Antibody mutations at the surface of a DsrE family protein

The target is a DsrE family protein from Thermoplasmatales, possibly a single domain of it: MADKALVIISSGEEAREKALTGIMYAVNAVKYKWLDDVRIIFFGPSEKLILSDDDEIRGNIEVIQKAGIIPTACAAIARDEGIEPKLIEMGIKVEYVGSIISSLIKEGYAVLTF

The starting binder is an antibody Fv: VH: QVQLQESGPGLVKPSETLSLTCTVSGGSNTFRTYFWGWIRQPPGKGLEWIGSIYNMRVALYNPSLKSRVTISVDTSKNQFSLKMNSMTAADTAVYYCARLDHTVDYDDSPRSVQYFDYWGQGTLVTVSS VL: QSALTQPPSVSGAPGQRVAISCTGSSAKPGSLDSVHWYQQLPRTAPKLLIYGNDKRPSGVPDRFSGSQSGTSASLVITGLQPEDEADYFCQSYHFVTYVQVFGTGTKVTVL

A model of the two together, with the target as the first chain:
């Protein structure tokens, strides 16, 4: 039985409300302790979206960080877009996420994609 | 060359709070790109990770100690600190601060590797009445 | 489950080869993360010896080598020298739990 979730945020500005909904779910699940663990990975156009000058996005990322969770972004996309230093400045860990996602699945995390 | 130096009391009474500080000097030492950690070693025993802090924002703790440990950063002094509440005789140990570096290992599969590349000299903390 | 298992001690004469195993139960080295090794000379701080299973930092002699296979890792010292007498610890990182795990430690004695 999954009591842990991986929230993958792929949507960018083209589907902004979908991305924000996923971030909000992750934040609320952490804040209200709905699950034993929540992880968040930005994998796609969302990696640029989270760099927008948006106080709600920054505030939501801070809630996740204060809960002892390291938000992560895909290194391949971050490097192709030239945004890796900006993501690191926000406290987003930049890594190749394929093996991380696969390992979380093997550890029984339910995967939600936005 | 990165250098780390622990400072704090060598003697703590039972039930009191330990407060240690690690001063970081030399090299390019940004609290934004490395993990900064505390490790302890009881006399004659092995190493135990206490906790680390990433990007000044994310503190990570050994689950067995989490309820009584706080790690924080003071960038103006180039320091990070450990507070550990409710000390007992079992907490007597040499306490080390260390920098934790990470890389992406491309050889077998892309994944994060994390290791302690620079260590302080250590400071003995004795818990005794 | 939360520690990596190492033999308590190994010994060898000068010039010999010794090997130290590191095996995990909950944070298996080969399945989740790479294994790193530290040398701790008597009354000193640990020093990084091997990282990423098999990589040597600058200044570490090539008689120290590391490898990983399956759920275990190994540190090998060839051409054993008296100054190699120390404690050796493996370490790994479990990215799911964010926990850093050290091995139980191995004392190397040079005969």
């Amino acid at each position: 039985m999954a009591d842990k979730a991986l929230v993958i945020i792929s949507s960018g500005e083209e589907a902004r409300e979908k991305a924000l909904t996923g971030i909000m779910y992750a934040v609320n699940a952490v804040k209200y302790k709905w699950l034993d663990d929540v992880r968040i990975i930005f994998f796609g156009p969302s990696e640029k979206l989270i760099l927008s000058d948006d106080d709600e996005i920054r505030g939501n990322i801070e809630v996740i960080q204060k809960a002892g969770i390291i938000p992560t972004a895909c290194a391949a996309i971050a490097r192709d877009e030239g945004i890796e230093p900006k993501l690191i400045e926000m406290g987003i860990k930049v890594e190749y996420v394929g093996s991380i996602i696969s390992s979380l699945i093997k550890e029984g995390y339910a995967v939600l994609t936005f | 060359q990165v250098q780390l130096q622990e400072s704090g009391p060598g003697l703590v009474k039972p039930s009191e709070t330990l407060s240690l500080t690690c001063t970081v000097s030399g090299g390019s030492n940004t609290f934004r790109t490395y993990f900064w950690g505390w490790i302890r070693q009881p006399p004659g025993k092995g190493l135990e990770w206490i906790g680390s802090i990433y990007n000044m924002r994310v503190a990570l703790y050994n689950p067995s100690l989490k309820s009584r440990v706080t790690i924080s950063v003071d960038t103006s002094k180039n320091q990070f600190s450990l507070k550990m509440n409710s000390m007992t005789a079992a907490d007597t140990a040499v306490y080390y601060c260390a920098r934790l570096d990470h890389t992406v290992d491309y050889d077998d599969s892309p994944r994060s590797v994390q290791y302690f590349d620079y260590w302080g000299q250590g400071t003995l903390v004795t818990v005794s009445s | 489950q939360s520690a990596l298992t190492q033999p308590p001690s190994v010994s060898g004469a000068p010039g010999q080869r010794v090997a130290i195993s590191c095996t995990g139960s909950s944070a298996k080295p080969g399945s989740l993360d790479s294994v790193h090794w530290y040398q701790q000379l008597p009354r000193t701080a640990p020093k990084l010896l091997i990282y990423g299973n098999d990589k040597r930092p600058s200044g570490v002699p090539d008689r120290f080598s590391g490898s990983q296979s399956g759920t275990s890792a190994s540190l090998v010292i060839t051409g054993l020298q008296p100054e190699d007498e120390a404690d050796y610890f493996c370490q790994s990182y479990h990215f799911v739990t964010y926990v850093q795990v050290f091995g139980t430690g191995t004392k190397v004695t040079v005969l």

Residues are numbered sequentially along each chain, not by an antibody scheme. Binder residues carry the prefix VH or VL, and those without a prefix belong to the target. Every structure here is a prediction, and every effect on binding is judged by computation rather than measured.

The site spans helices, strands and loops. In the starting complex, CDR-H1 and CDR-H2 cover the loop around Ile70 and the stretch from Ile88 to Lys93. CDR-H3 reaches Lys93, Tyr96 and Ser99, while CDR-L3 meets Arg39, Ile70 and the helix running from Ile100 to Glu107. Each trial is built on and compared with the best design so far, called the reference.

Trial 1. VH Arg57 to His, together with VH Ser112 to Leu, is predicted to be strongly harmful. In the reference, VH Arg57 of CDR-H2 lies against Gln65 and hydrogen bonds to the backbone of Glu89 and Met90, whereas VH Ser112 of CDR-H3 only grazes Lys93 and Glu95. Histidine may be too short to replace arginine, and leucine brings a nonpolar group near charged residues. The variant cannot be placed reliably on the target, and either mutation could be responsible. Neither is kept.

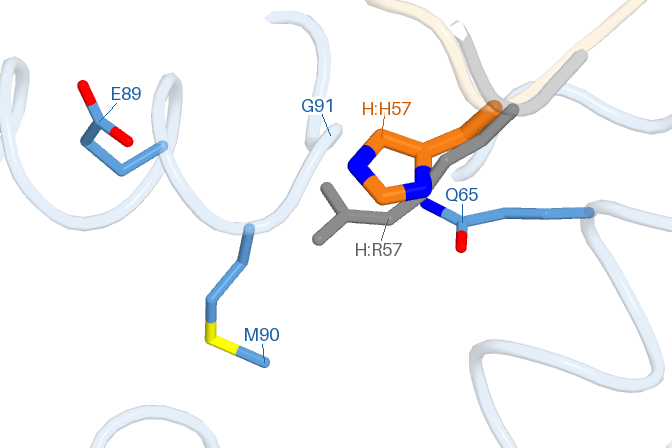
VH Arg57 to His beside Gln65, Glu89, Met90 and Gly91, with the old side chain gray, the new one orange and target residues blue. Dashes in these pictures mark polar contacts in a single prediction; a bond that most other predictions lack is treated as absent in the text.

Trial 2. VL Tyr98 to Phe makes the binder far less likely to bind, by the model. This CDR-L3 tyrosine rests against Arg39 and Ile70 and hydrogen bonds to the Ile70 backbone. Phenylalanine keeps the ring and lacks only the hydroxyl, yet no dependable binding arrangement emerges. We can infer that this position needs a polar group, and the tyrosine stays.

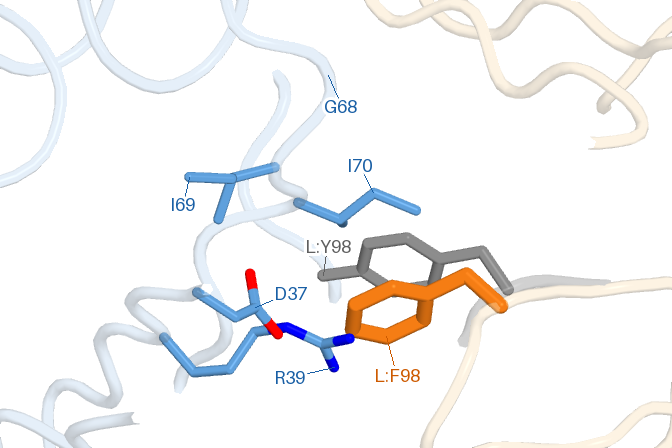
VL Tyr98 to Phe, overlaid on the earlier pose near Arg39, Ile69 and Ile70.

Trial 3. Pairing VH Tyr106 to Trp with VL Leu32 to Met is predicted to be highly deleterious. VH Tyr106 of CDR-H3 makes only glancing contact with Arg79 and Tyr96, and VL Leu32 of CDR-L1 has no consistent partner on the target. These sparse contacts do not explain why the variant's placement becomes uncertain. The reference is unchanged.

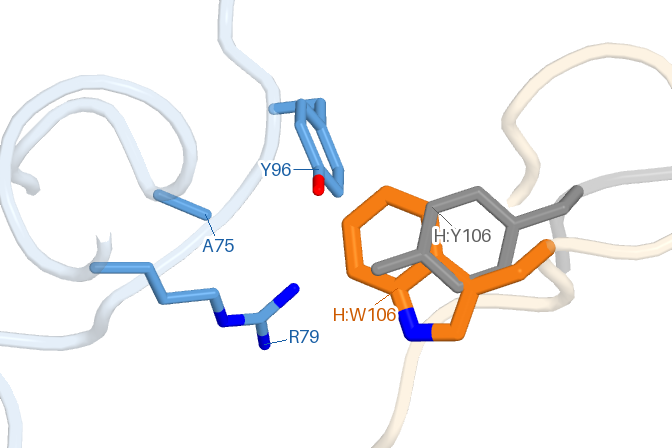
VH Tyr106 to Trp, overlaid on the earlier pose near Ala75, Arg79 and Tyr96.

Trial 4. The combination of VH Asn55 to Arg, VL Phe95 to His and VL Thr97 to Ile is predicted to be very harmful. VH Asn55 of CDR-H2 hydrogen bonds to the Ile88 backbone and sits against Gly91. In CDR-L3, VL Phe95 covers Ile100 and Ser103, while VL Thr97 just brushes Arg39. Arginine may be too long for a close approach to the backbone, and histidine is a more polar neighbor for Ile100. With no trustworthy complex and no way to separate the causes, all three are dropped.

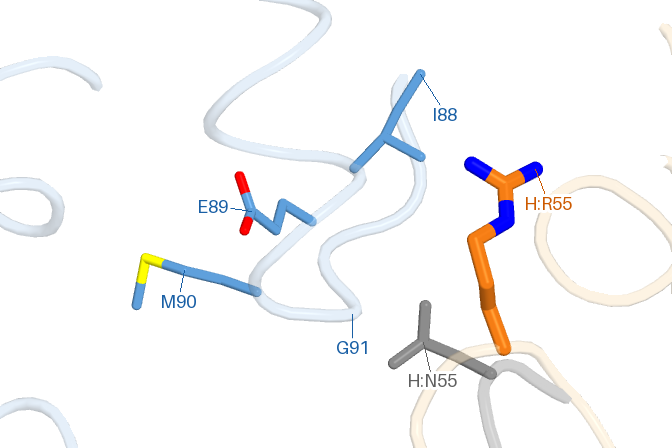
VH Asn55 to Arg, overlaid on the earlier pose along Ile88, Glu89, Met90 and Gly91.

Trial 5. With VH Thr33 to Ser, VH Phe35 to Met and VL Tyr98 to Leu, the binder is much less likely to bind, by the model. In CDR-H1, VH Thr33 hardly reaches Ile88, but VH Phe35 presses against Ile70 and Lys93, and flexible methionine may replace its flat ring poorly. Leucine at VL 98, like phenylalanine, has no polar group, which might alone account for the result. The model finds no convincing placement, and the reference stands.

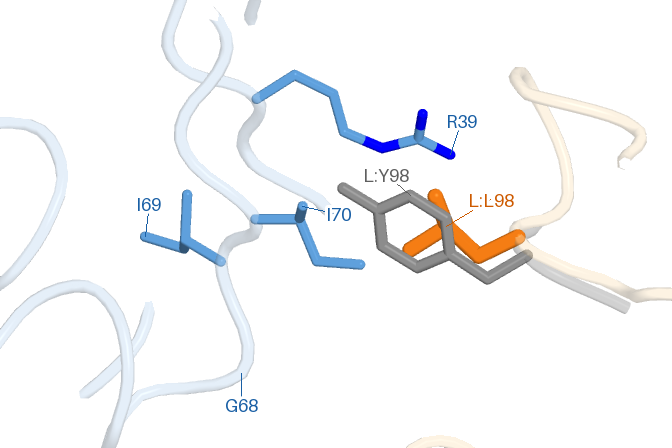
VL Tyr98 to Leu near Arg39, Gly68, Ile69 and Ile70.

Trial 6. VH Val58 to Leu is predicted to be severely deleterious. This CDR-H2 valine nestles against Gln65, Gly68 and Ile70. Leucine is also hydrophobic, but it is longer and branches farther from the backbone. Since the variant has no reliable bound structure, we can only infer that the space is snug and that shape matters. Valine is retained.

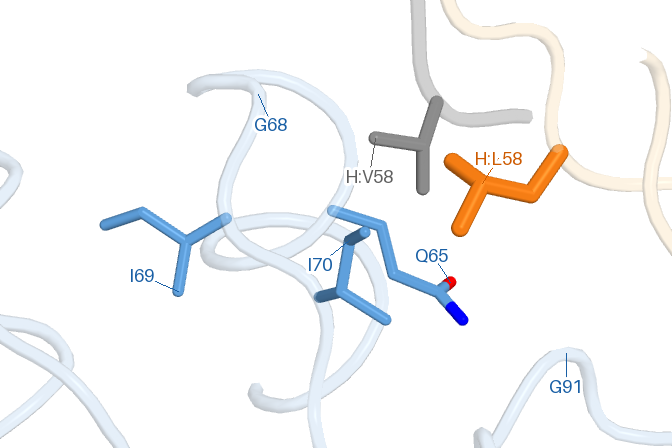
VH Val58 to Leu beside Gln65, Gly68 and Ile70.

Trial 7. VH Thr33 to Tyr, VH Phe35 to Ile and VL Val96 to Thr are together predicted to be strongly harmful. The first adds a ring near Ile88, and the second removes the ring that meets Ile70 and Lys93. VL Val96 of CDR-L3 hydrogen bonds to Arg39 through its backbone and fits against Leu104, Glu107 and Tyr109. Threonine has a similar shape but would bring a hydroxyl into that partly nonpolar patch. The complex is too uncertain to show which change matters, and none is carried forward.

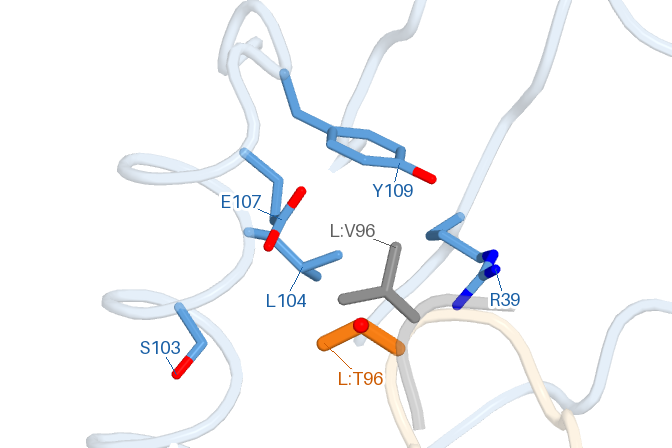
VL Val96 to Thr, overlaid on the earlier pose near Arg39, Leu104, Glu107 and Tyr109.

Trial 8. VH Asn55 to Tyr leaves the binder far less likely to bind, by the model. The small amide that bonds to the Ile88 backbone beside Gly91 gives way to a large ring, and no credible arrangement is found. Here the position changes alone, so the loss can be assigned to it. Both tyrosine and the arginine of trial 4 are bulkier than asparagine, which suggests limited room. The starting design remains the reference.

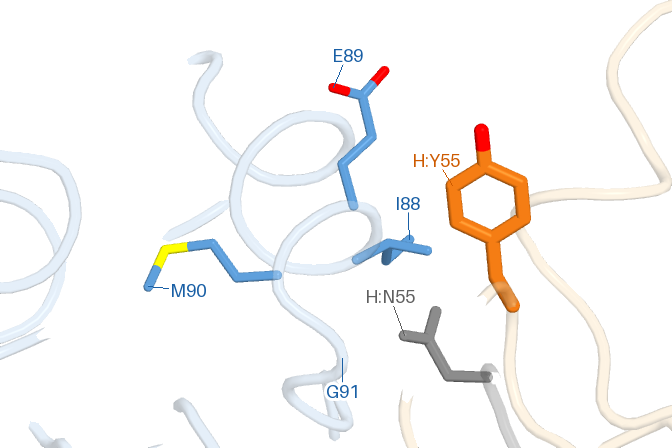
VH Asn55 to Tyr along Ile88, Glu89, Met90 and Gly91.

Trial 9. VH Arg32 to Lys is predicted to be highly beneficial. The CDR-H1 arginine hydrogen bonds to the backbone of Glu89, whereas the lysine lies along that residue and forms a salt bridge with its carboxylate. Both side chains are positive, so the gain probably comes from placing the charge better. This variant becomes the reference.

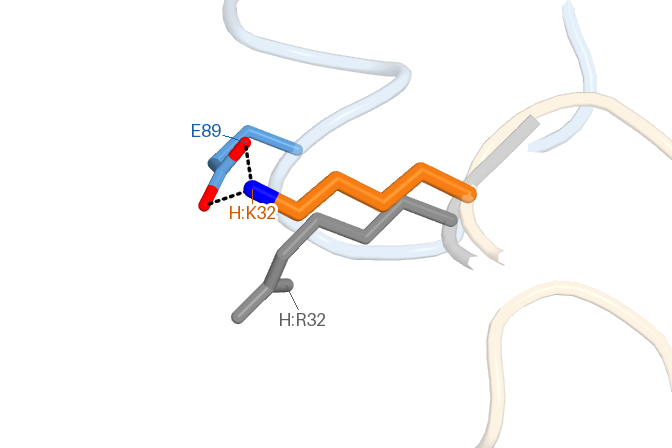
VH Arg32 to Lys next to Glu89.

Trial 10. VH Pro110 to Gly is predicted to be helpful. In the current reference this CDR-H3 proline leans on Tyr96, a contact that glycine almost entirely gives up. Elsewhere, however, the backbone of VH Ser109 gains a hydrogen bond to Ser99, VH Arg111 meets Ile100, and VH Tyr54 settles against Gly91. Replacing a rigid residue with a flexible one plausibly lets the loop seat its neighbors better. The glycine is carried forward.

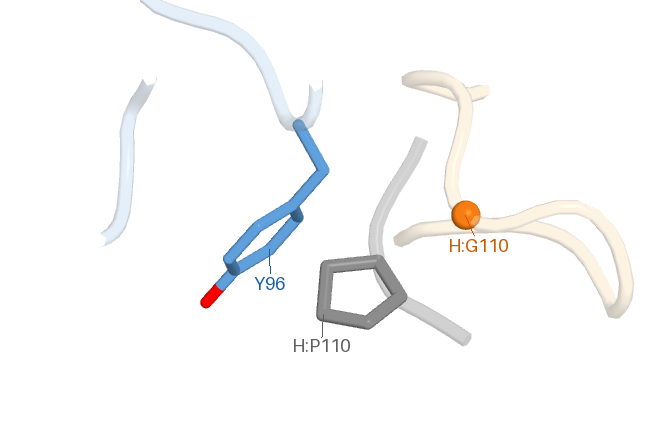
VH Pro110 to Gly next to Tyr96.

Trial 11. VH Leu60 to Gln is predicted to be deleterious. The CDR-H2 leucine only skims Gly68 and Ile70, while glutamine hydrogen bonds to the Gly68 backbone and lies against Ile70. The added contacts do not explain the outcome, although the cost of shedding water from an amide beside a nonpolar residue may contribute. A new hydrogen bond is not automatically a gain, and leucine stays.

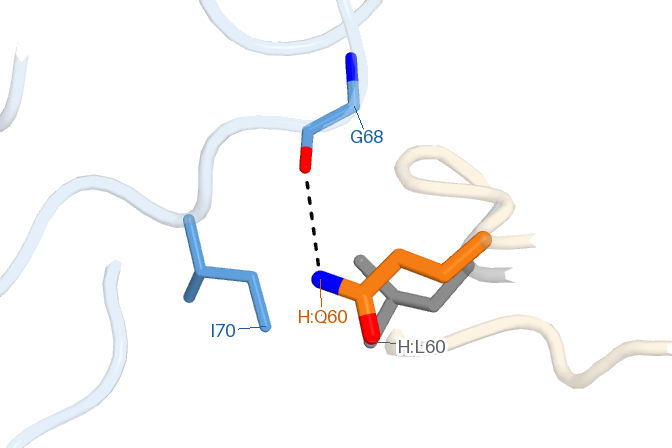
VH Leu60 to Gln beside Gly68 and Ile70.

Trial 12. VH Gln114 to His with VL Phe95 to Ile makes the binder more likely to bind, by the model. In CDR-H3, VH Gln114 scarcely meets Lys93, but the histidine rests against it and forms a hydrogen bond. VL Ile95 keeps the reference's backbone bond to Arg39 and its contact with Ser103, and adds Ile100, a natural partner for an aliphatic side chain. VL Val96 gains contact with Leu104 and Tyr109, and VH Arg111 with Ser99. Against this, VH Tyr54 leaves Gly91 and VH Ser112 loses a hydrogen bond to Lys93. The credit cannot be divided, and both mutations enter the reference.

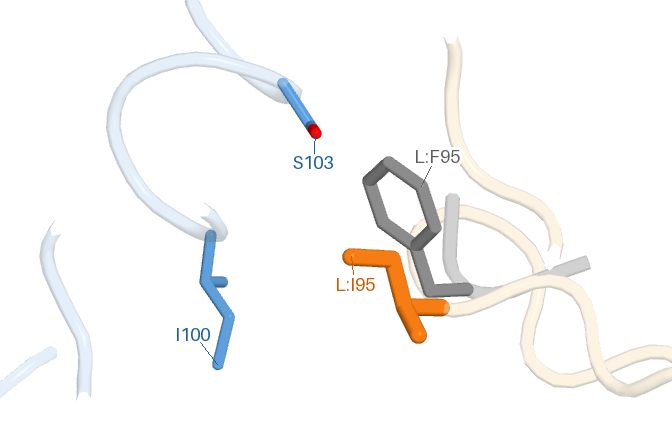
VL Phe95 to Ile beside Ile100 and Ser103.

Trial 13. VH Arg111 to Lys is predicted to be neutral. The CDR-H3 arginine touches Ser99 and Ile100, and lysine keeps only Ser99, so this particular contact with Ile100 seems to contribute little. The same substitution that mattered at VH 32 has no acidic partner here. The reference keeps its arginine.

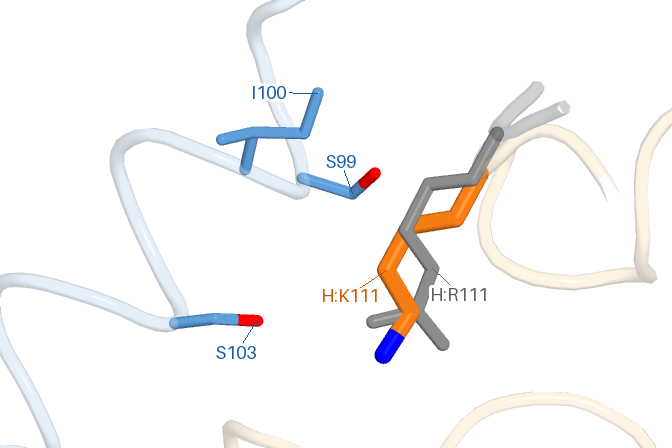
VH Arg111 to Lys near Ser99, Ile100 and Ser103.

Trial 14. VH Thr33 to Arg, VH Ser112 to Asn and VL Tyr98 to Glu are jointly predicted to be beneficial. VH Arg33 reaches Ile88, where threonine has no lasting contact. VH Asn112 trades serine's hydrogen bonding with Glu95 for packing against Glu95 and Tyr96 and a bond to the Tyr96 backbone. VL Glu98 gives up tyrosine's contacts with Ile69 and Ile70, including the backbone bond, but forms salt bridges with Arg39 and Lys93. This fits the inference from trial 2: the position seems to need polarity, and charge pairing may substitute for the hydroxyl. Elsewhere, VH Tyr54 gains contact with Gly91 and Ile92 and bonds to the Ile92 backbone. VH Asn55 loses a bond to the Gly91 backbone, VH Arg57 leaves Gln65, and VH Arg111 leaves Ser99. All three mutations are kept, though none can be credited alone.

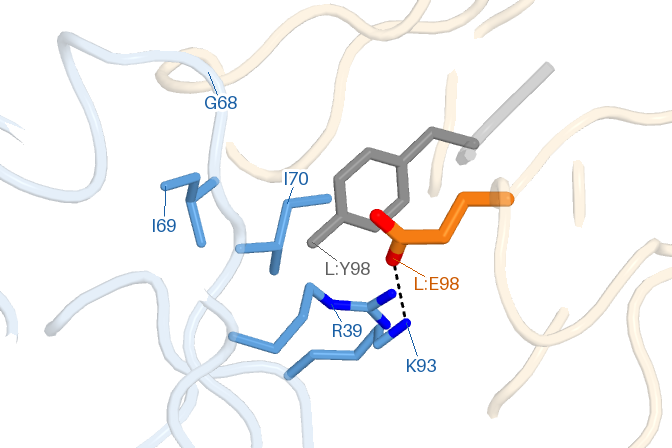
VL Tyr98 to Glu near Arg39, Ile69, Ile70 and Lys93.

Trial 15. VL Lys28 to Ala is predicted to be harmless, though it brings no gain. The CDR-L1 lysine has only a fleeting contact with Glu107, and alanine makes no stable contact at all. The backbone of VL Gly30 also loses its hydrogen bond to Ser103, so this edge of the interface appears forgiving. The reference is unchanged.

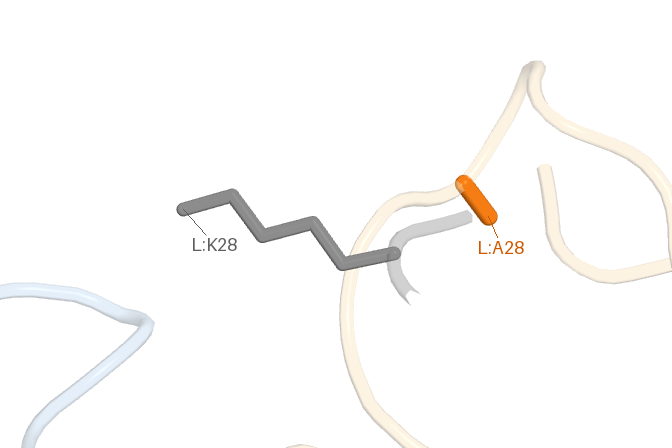
VL Lys28 to Ala, with the earlier binder overlaid on the new pose and no target residue close enough to draw.

The best design is that of trial 14. It carries VH Lys32, VH Arg33, VH Gly110, VH Asn112, VH His114, VL Ile95 and VL Glu98. It has a confidently modelled interface and is predicted to be far more likely to bind than the starting Fv.

Its sequence is: VH: QVQLQESGPGLVKPSETLSLTCTVSGGSNTFKRYFWGWIRQPPGKGLEWIGSIYNMRVALYNPSLKSRVTISVDTSKNQFSLKMNSMTAADTAVYYCARLDHTVDYDDSGRNVHYFDYWGQGTLVTVSS VL: QSALTQPPSVSGAPGQRVAISCTGSSAKPGSLDSVHWYQQLPRTAPKLLIYGNDKRPSGVPDRFSGSQSGTSASLVITGLQPEDEADYFCQSYHIVTEVQVFGTGTKVTVL

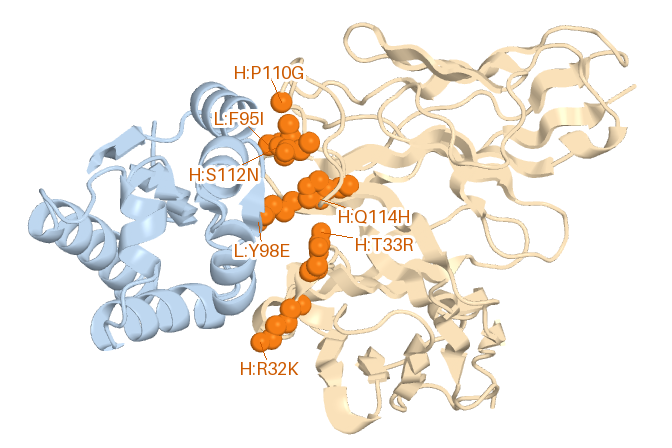
The whole final complex, with the target pale blue, the binder pale orange and side chains that differ from the start as orange spheres.

What does this target want from a binder? The predictions favor well-placed complementary charges: lysine at VH 32 for Glu89, and a polar side chain at VL 98, where glutamate pairs with Arg39 and Lys93. Along the backbone from Ile88 to Ile92, they favor hydrogen bond donors of suitable reach, supplied by VH Tyr54, VH Asn55 and VH Arg57. Ile70 is covered by VH Phe35, VH Tyr54, VH Val58 and VH Leu60, and the helix bearing Ile100 and Leu104 by the aliphatic VL Ile95 and VL Val96. In CDR-H3, the favored design has a flexible glycine at VH 110, with the polar VH Asn112 and VH His114 facing the region of Glu95 and Tyr96.

The clearest things to avoid, each predicted from a single mutation, are a bulky ring at VH 55, a longer side chain at VH 58, a purely nonpolar one at VL 98 and glutamine at VH 60. Preferences at VH 33, 35, 57, 112 and 114 and at VL 95 and 96 are less certain, because those positions change only in combination.